# Side-chain replacements in a minibinder against cytidine deaminase

The target was cytidine deaminase from Panheteroptera.

Target sequence: MSKRNNETGVIHSYVNLSHLDSDVKNLILESVKAMDHAYTPYSNFKVGAAVLCGSGTIYSGCNVENASFGLSICAERTTLVKAISSGDKDFKTIAVCAEGTGDPATPCGACRQFIVEFATNRDIIIYLTNPKMDRIRQTTIYQLLPDHFVLN

Starting binder: SRRERRVERMRRRLRRELARAYAEGREDEVLEELRRMVEGVEKGRRALIWLKSAMEWARAEGMSREELEDYMRSMGMFRNALKRVAEAILEKQ

Predicted starting complex, target first:
């Protein structure tokens, strides 16, 4: 068991794939599959994401890089935009799969603020994994962004 | 692994050096030095060209050193571009 203190002193929860509910396993798998569509000619850093909505519907997306760095869109945002554009705004759980080894990257500040916009009535569970699904971290958007911007 | 730890240390060093150079207006000097260090490693070369775009974006946005460093630490695309450059440096050593 690797319970690990990162450099910030925050302990992240790791979970075993075999102990997760089937809908969560499926969500994580959808995030892994979504990676294959990533457009990453500049960094070769592929990310897939999937969101499970209250409706039971799953949407998935991937990161899309642009030669102008600031126009790049992360997998989390492409996924949520797709869900919103399809009429689903009630997000229960997000899975993110990033290519690579070591600790999975967490969403950046902009992506955290984007996600938390939709967590007004409840927290959103976030699973972070690699393509092998052998390192799965569980957290929530409130844990990632406790001081987020809210308009009353 | 040992190689992963070496790559991670190099990535963090690059982040700190680029952030300091950005604050001092010297990022182009550091990027050119890195270009020579990764010459011949295609993935490193492409990542470095894109890092230059990211540094230009940060400047156009008026980012502070601290804001830029946060993006380098937390944004996966940025982190991985640094990682590819770090890997290329270590590959040539």
């Amino acid at each position: 068991m690797s319970k690990r203190n990162n450099e910030t002193g925050v302990i992240h929860s790791y979970v075993n794939l075999s102990h997760l509910d089937s809908d969560v396993k499926n969500l994580i798998l959808e995030s892994v599959k979504a990676m294959d569509h990533a457009y990453t000619p500049y960094s070769n850093f592929k990310v897939g994401a999937a969101v499970l909505c209250g409706s039971g519907t799953i949407y998935s997306g991937c990161n899309v890089e642009n030669a102008s760095f600031g126009l790049s869109i992360c997998a989390e945002r492409t996924t949520l935009v797709k869900a919103i554009s399809s009429g689903d705004k009630d997000f229960k759980t997000i899975a993110v799969c990033a290519e690579g080894t070591g600790d999975p990257a967490t969403p950046c500040g902009a992506c955290r603020q984007f996600i938390v916009e939709f967590a007004t009535n409840r927290d959103i569970i976030i699973y972070l994994t690699n393509p092998k699904m052998d390192r799965i971290r569980q957290t929530t958007i409130y844990q990632l962004l406790p001081d987020h911007f809210v308009l009353n | 692994s040992r190689r992963e730890r070496r790559v991670e240390r190099m990535r963090r060093r690059l982040r700190r050096e680029l952030a300091r150079a950005y604050a001092e207006g010297r990022e182009d000097e550091v990027l050119e030095e890195l270009r020579r260090m990764v010459e011949g490693v295609e993935k490193g070369r492409r990542a470095l060209i894109w890092l230059k775009s990211a540094m230009e974006w940060a400047r156009a946005e008026g980012m502070s050193r601290e804001e830029l460093e946060d993006y380098m630490r937390s944004m996966g695309m940025f982190r991985n571009a640094l990682k590819r450059v770090a890997e290329a440096i270590l590959e040539k050593q």

All structures and binding outcomes described here were computed, not measured.

## Round 1: Arg46→Lys + Asn80→Leu

Binder Arg46, in helix 3, grazed target Pro41 and Tyr42. Binder Asn80, in helix 5, hydrogen-bonded to the target's Ser43 backbone and rested against its Phe45. The double variant was predicted to bind less strongly than the starting design, which remained the template. It could not be placed reliably on the target, but leucine's inability to form a side-chain hydrogen bond may have contributed.

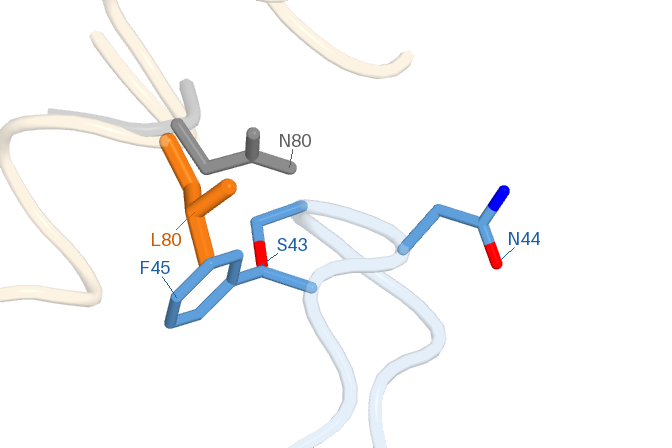
Asn80→Leu laid onto the template's pose, with the old side chain gray, the new one orange and target Ser43, Asn44 and Phe45 blue. Throughout, dashed lines are the polar contacts of just the one model drawn; the text follows the consensus of the predictions, so the two can differ.

## Round 2: Ala47→Trp + Ser53→Tyr

In binder helix 3, Ala47 brushed target Tyr42, and Ser53 hydrogen-bonded to the backbone of target Ala67 and Phe69. For this pair, the model expected binding to fall sharply. No dependable pose emerged; the two aromatic rings may have demanded more room than these positions offered.

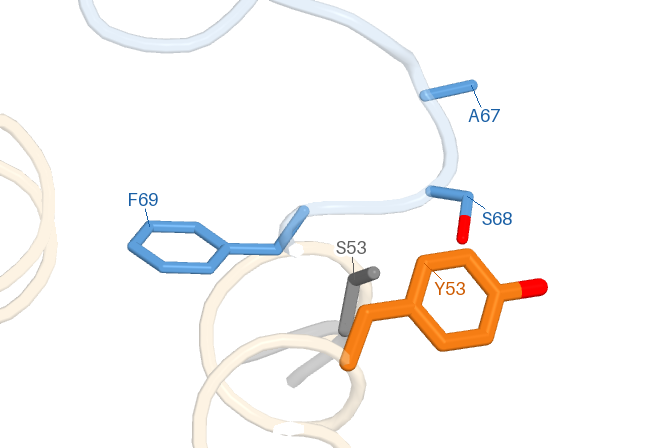
Ser53→Tyr beside target Ala67, Ser68 and Phe69.

## Round 3: Ser74→Pro

Binder Ser74, in helix 4, lay against target Cys108. The binder carrying Ser74→Pro was predicted to underperform the template. Its placement was uncertain, but proline lacks a backbone amide hydrogen and may have distorted the end of the helix.

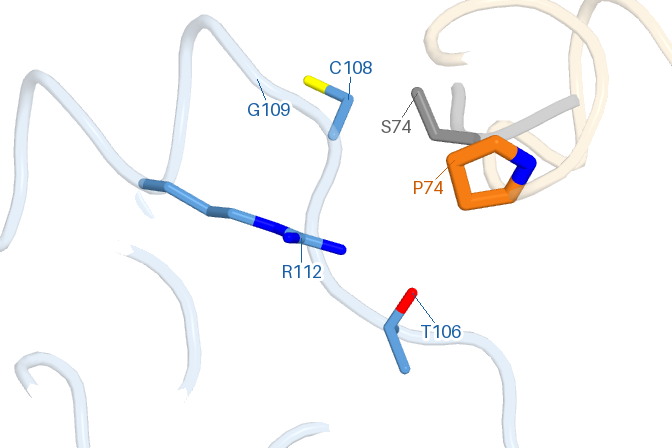
Ser74→Pro with target Thr106, Cys108, Gly109 and Arg112.

## Round 4: Trp50→Lys + Trp57→Leu

In binder helix 3, Trp50 nestled among target Tyr42, Ser43, Glu65 and Phe69 and hydrogen-bonded to the Asn66 backbone. Binder Trp57 covered target Phe69 and Gly70. The variant was predicted to bind far less strongly. It had no reliable pose, plausibly because removing both indole rings stripped away much of the packing around target Phe69.

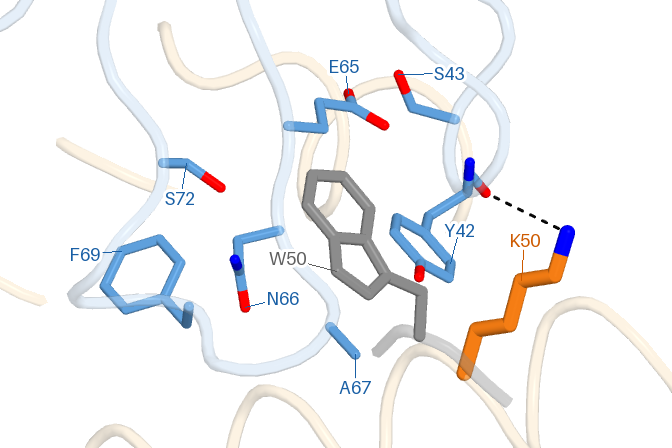
Trp50→Lys amid target Tyr42, Ser43, Glu65, Asn66 and Phe69.

## Round 5: Asn80→Leu + Arg84→Thr

In binder helix 5, Asn80 and Arg84 hydrogen-bonded to the target backbone at Ser43 and Asn44, respectively. For these replacements, the model expected binding to fall. The binding geometry was unresolved, though a nonpolar leucine and a short threonine may have been unable to maintain those bonds.

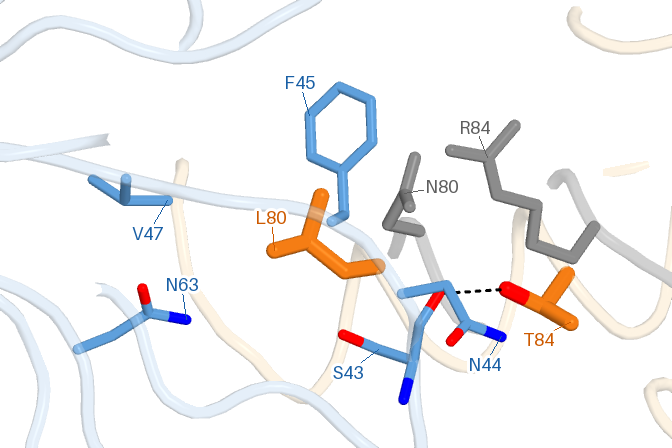
Asn80→Leu + Arg84→Thr near target Ser43, Asn44 and Phe45.

## Round 6: Glu4→Asp + Tyr71→Thr

Binder Glu4, in helix 1, hydrogen-bonded to target Thr101, while binder Tyr71, in helix 4, skimmed target Ala110. The binder carrying both replacements outperformed the template in predicted binding and took its place. Neither new residue kept a consistent target contact, but binder Met77 gained packing against target Phe69. That indirect adjustment may have helped, since contacts at the replaced positions did not explain the gain.

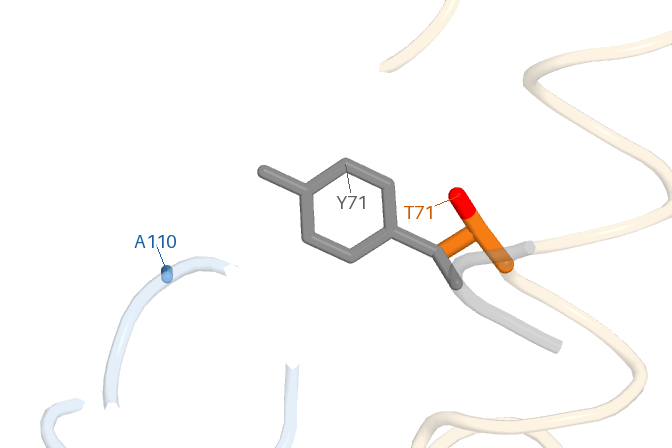
Tyr71→Thr with target Ala110.

## Round 7: Arg15→Tyr + Asn80→Arg

Binder Arg15, in helix 1, had no lasting target contact, whereas binder Asn80 engaged the target's Ser43 backbone and Phe45. The variant was predicted to bind less strongly than the new template. Binder Tyr15 stayed unengaged. Arg80 packed against target Ser43 and Phe45, hydrogen-bonded to the Asn44 backbone and formed a salt bridge with Glu99. These additions may not have repaid the lost Ser43 bond, although Tyr15 could also have been costly.

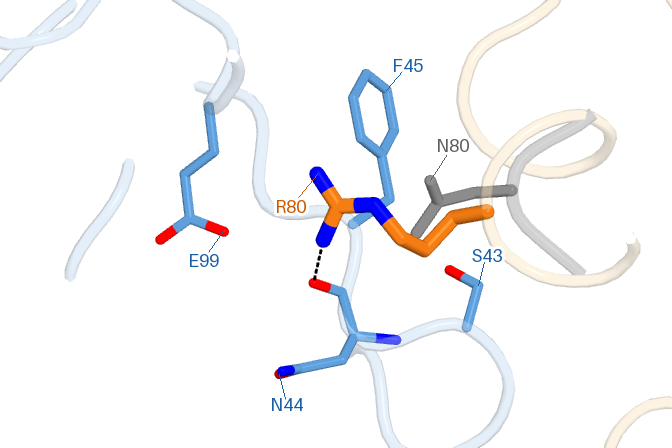
Asn80→Arg with target Ser43, Asn44, Phe45 and Glu99.

## Round 8: Ala47→Phe + Ser53→Glu

Binder Ala47 lightly touched target Tyr42, and binder Ser53 bonded to the target backbone at Ala67 and Phe69. The model expected binding to decline. Phe47 only grazed target Tyr42 and Ser43, and Glu53 only grazed target Ala67 and Phe69. The pose shifted: binder Asn80 lost its backbone bond, while binder Arg84 gained bonds to the backbone of target Ser43 and Asn44. The larger side chains probably displaced the binder.

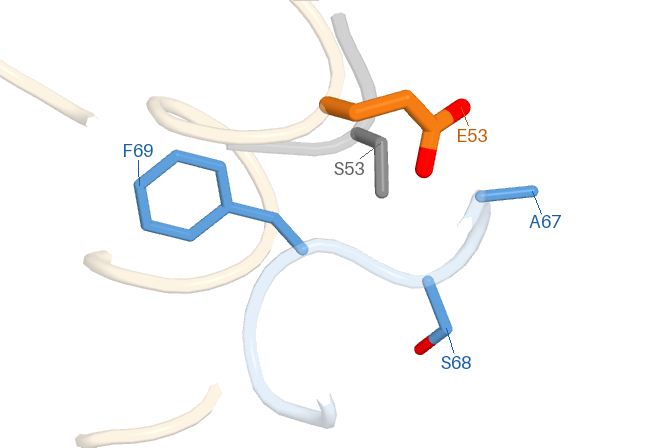
Ser53→Glu beside target Ala67, Ser68 and Phe69.

## Round 9: Arg84→Asn

In the template, Arg84 of helix 5 leaned on target Ser43 and Asn44. The binder carrying Arg84→Asn was predicted to outperform the template, and the replacement was carried forward. Asn84 hydrogen-bonded to the target's Ser43 backbone and to its Asn44, which also gained packing from binder Lys43. A compact amide, able to both donate and accept hydrogen bonds, apparently suited this polar loop better than a long, flexible arginine.

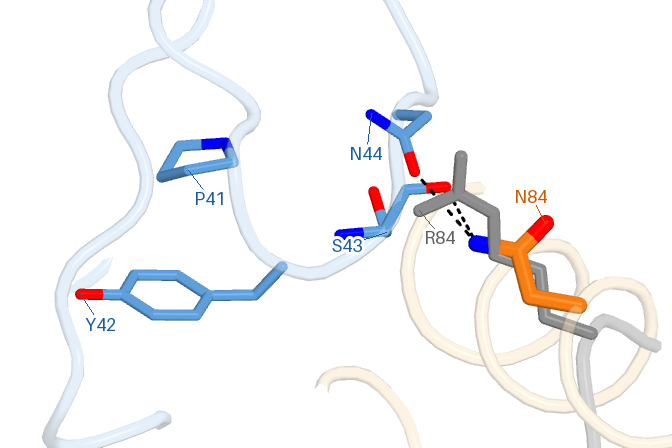
Arg84→Asn with target Pro41, Tyr42, Ser43 and Asn44.

## Round 10: Ser53→Leu + Gly76→Arg

Binder Ser53 held the target backbone at Ala67 and Phe69, and binder Gly76, in helix 5, just reached target Phe45. The variant was predicted to bind much less strongly. No trustworthy pose was found. Loss of the serine hydroxyl, crowding at either position, or both could have been responsible.

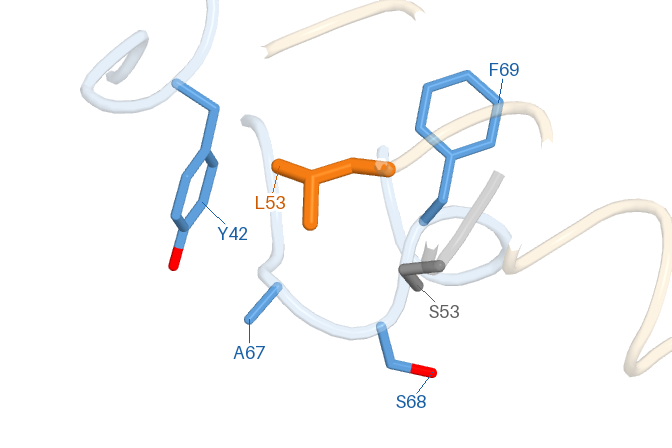
Ser53→Leu with target Tyr42, Ala67, Ser68 and Phe69.

## Round 11: Asp70→Glu + Phe78→Leu

Binder Asp70, in helix 4, made no persistent target contact, while binder Phe78, in helix 5, packed against target Phe69. For this pair, the model expected binding to rise, and the variant became the template. Glu70 remained unengaged, Leu78 kept the Phe69 contact, and binder Met77 lost its packing against target Ser72. Leucine may have fitted more comfortably beside the target ring, but the two replacements were not tested separately.

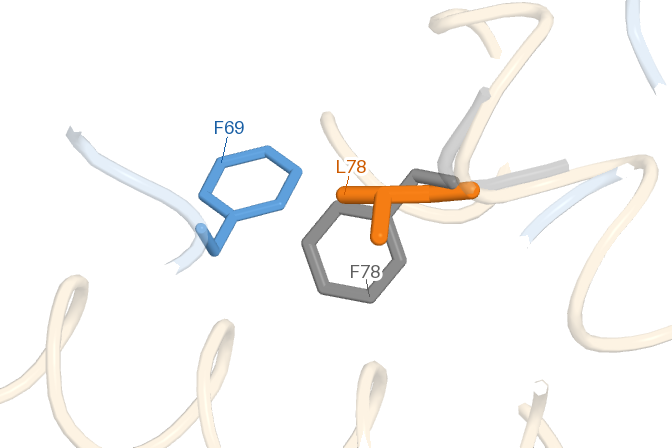
Phe78→Leu against target Phe69.

## Round 12: Trp57→Ala

Binder Trp57, in helix 3, lay across target Phe69 and Gly70. The binder carrying Trp57→Ala fell short of the template in predicted binding. Alanine made no stable target contact, suggesting that a methyl group was too small to reach the surface the indole had covered.

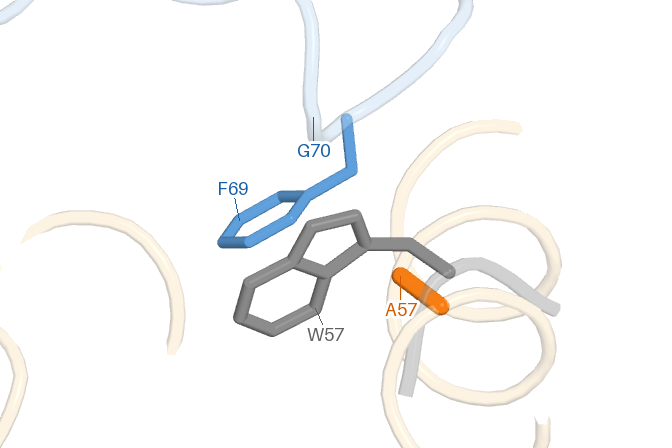
Trp57→Ala with target Phe69 and Gly70.

## Round 13: Thr71→Tyr

Binder Thr71, in helix 4, had no regular partner on the target. The Thr71→Tyr variant, which restored the starting residue, was predicted to bind about as strongly, and the template kept threonine. Tyrosine also lacked a lasting contact. This hinted that Glu4→Asp had mattered more in round 6, although the template had since changed elsewhere.

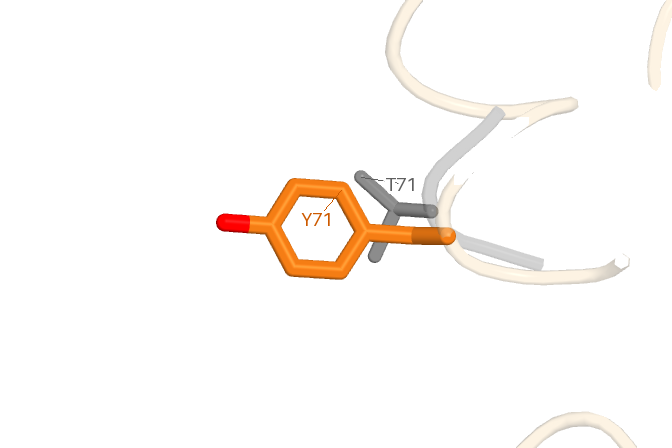
Thr71→Tyr, with no target residue near enough to be drawn.

## Round 14: Ser74→Glu

In this template, Ser74 of helix 4 no longer touched the target consistently. For Ser74→Glu, the model expected binding to hold roughly level, and serine was retained. Glutamate found no steady partner either. This tolerance suggested that the earlier proline penalty arose from backbone geometry rather than from losing serine.

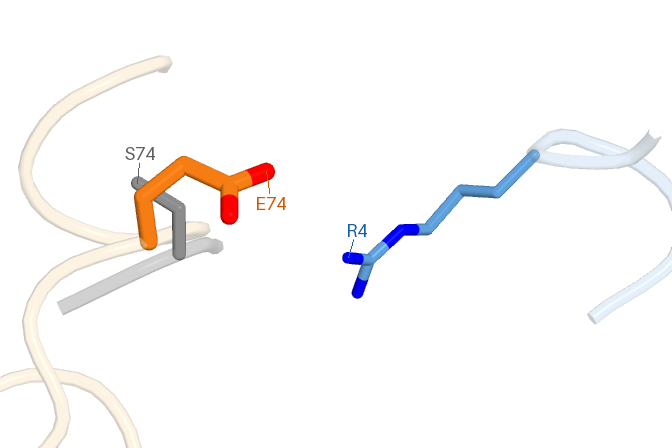
Ser74→Glu with target Arg4.

## Round 15: Trp50→Arg + Asn84→Ser

Binder Trp50 contacted target Tyr42, Ser43, Glu65, Ala67 and Phe69 and bonded to the Asn66 backbone. Binder Asn84 hydrogen-bonded to target Ser43 and Asn44. The binder carrying both replacements was predicted to underperform the template by a wide margin. It could not be positioned with confidence. As with lysine in round 4, a flexible cation probably substituted poorly for the indole, though shortening residue 84 may have added to the loss.

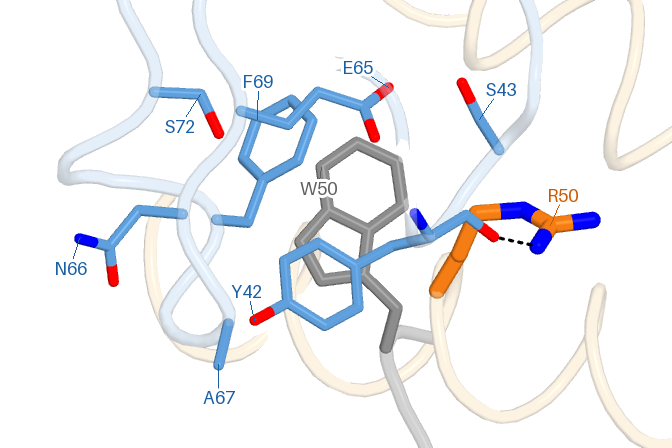
Trp50→Arg amid target Tyr42, Ser43, Glu65, Asn66, Ala67 and Phe69.

## Round 16: Ser53→Glu

Binder Ser53, hydrogen-bonded to the backbone of target Ala67 and Phe69, was this time replaced alone. The Ser53→Glu variant was predicted to bind less strongly. Glutamate merely brushed those residues. New packing of binder Arg46 against target Tyr42, and of binder Met77 against target Ser72, apparently could not offset the missing bonds.

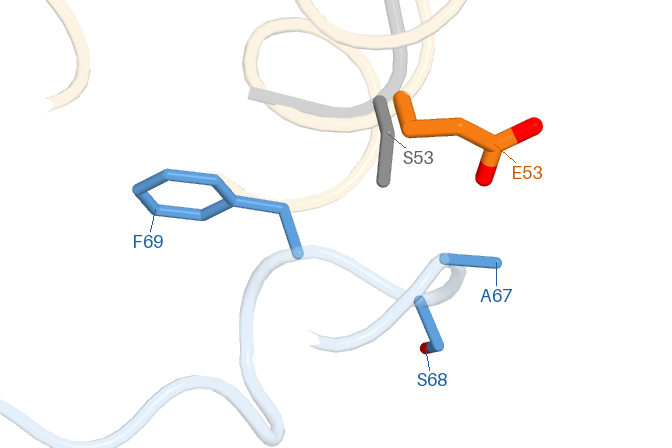
Ser53→Glu with target Ala67, Ser68 and Phe69.

## Round 17: Arg46→Leu

Binder Arg46, in helix 3, hydrogen-bonded to the backbone of target Pro41. For Arg46→Leu, the model expected little change in binding, and arginine stayed. Leucine packed against target Tyr42 instead, so a hydrophobic contact seemingly made up for the polar one.

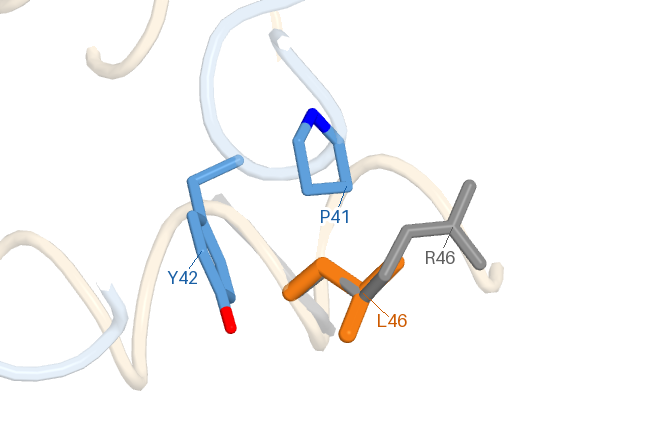
Arg46→Leu beside target Pro41 and Tyr42.

## Round 18: Arg46→Ile + Gly76→Ile

Binder Arg46 bonded to the target's Pro41 backbone, and binder Gly76 made glancing contact with target Phe45. The binder carrying both isoleucines trailed far behind the template in predicted binding. Ile46 packed against target Tyr42, and Ile76 against target Val47 and Ala105. Binder Met77 regained target Ser72, but binder Trp50 lost target Ser43. Because leucine had been tolerated at position 46, bulk at position 76 was the likelier cause, though it was not tested alone.

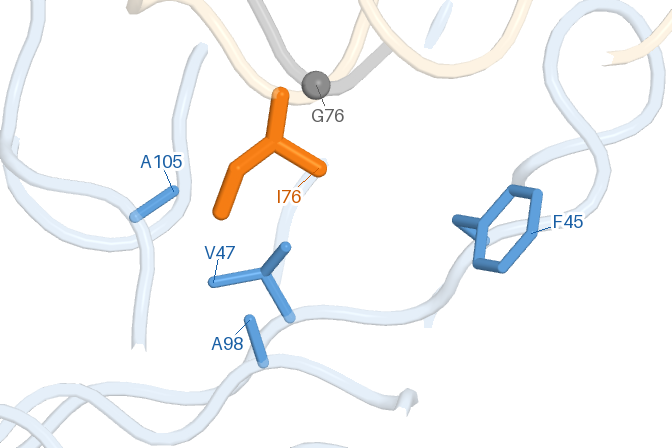
Gly76→Ile with target Phe45, Val47, Ala98 and Ala105.

## The final design and what the target favored

The best design was the template from round 11, carrying Glu4→Asp + Asp70→Glu + Tyr71→Thr + Phe78→Leu + Arg84→Asn. It was predicted to bind far better than the starting design, and its interface was modelled with confidence.

Final binder: SRRDRRVERMRRRLRRELARAYAEGREDEVLEELRRMVEGVEKGRRALIWLKSAMEWARAEGMSREELEETMRSMGMLRNALKNVAEAILEKQ

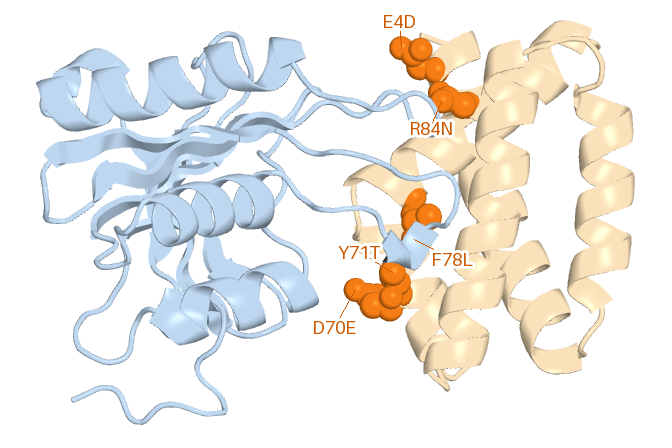
The final complex, with the target pale blue, the binder pale orange and side chains that differ from the start as orange spheres.

The predictions favored a hydrophobic enclosure for target Phe69, formed by binder Trp50, Ala54, Trp57, Met75 and Leu78, with binder Met77 resting against target Glu65 nearby. Broad aromatic side chains were preferred at binder positions 50 and 57, although only Trp57 was tested alone, while leucine sufficed at 78.

They also favored short polar side chains that hydrogen-bonded to the target backbone: binder Ser53 for target Ala67 and Phe69, and binder Asn80 and Asn84 for the target loop at Ser43 and Asn44. Binder positions 46, 71 and 74 were more forgiving, accepting leucine, tyrosine and glutamate, respectively.

The predictions disfavored larger residues at binder position 53, alanine at 57 and proline at 74. On the evidence of paired replacements only, they also argued against bulk at 47 or 76, a positive charge at 50, and leucine or arginine at 80. Additional contacts did not ensure better predicted binding when existing backbone bonds or tryptophan packing were lost in exchange.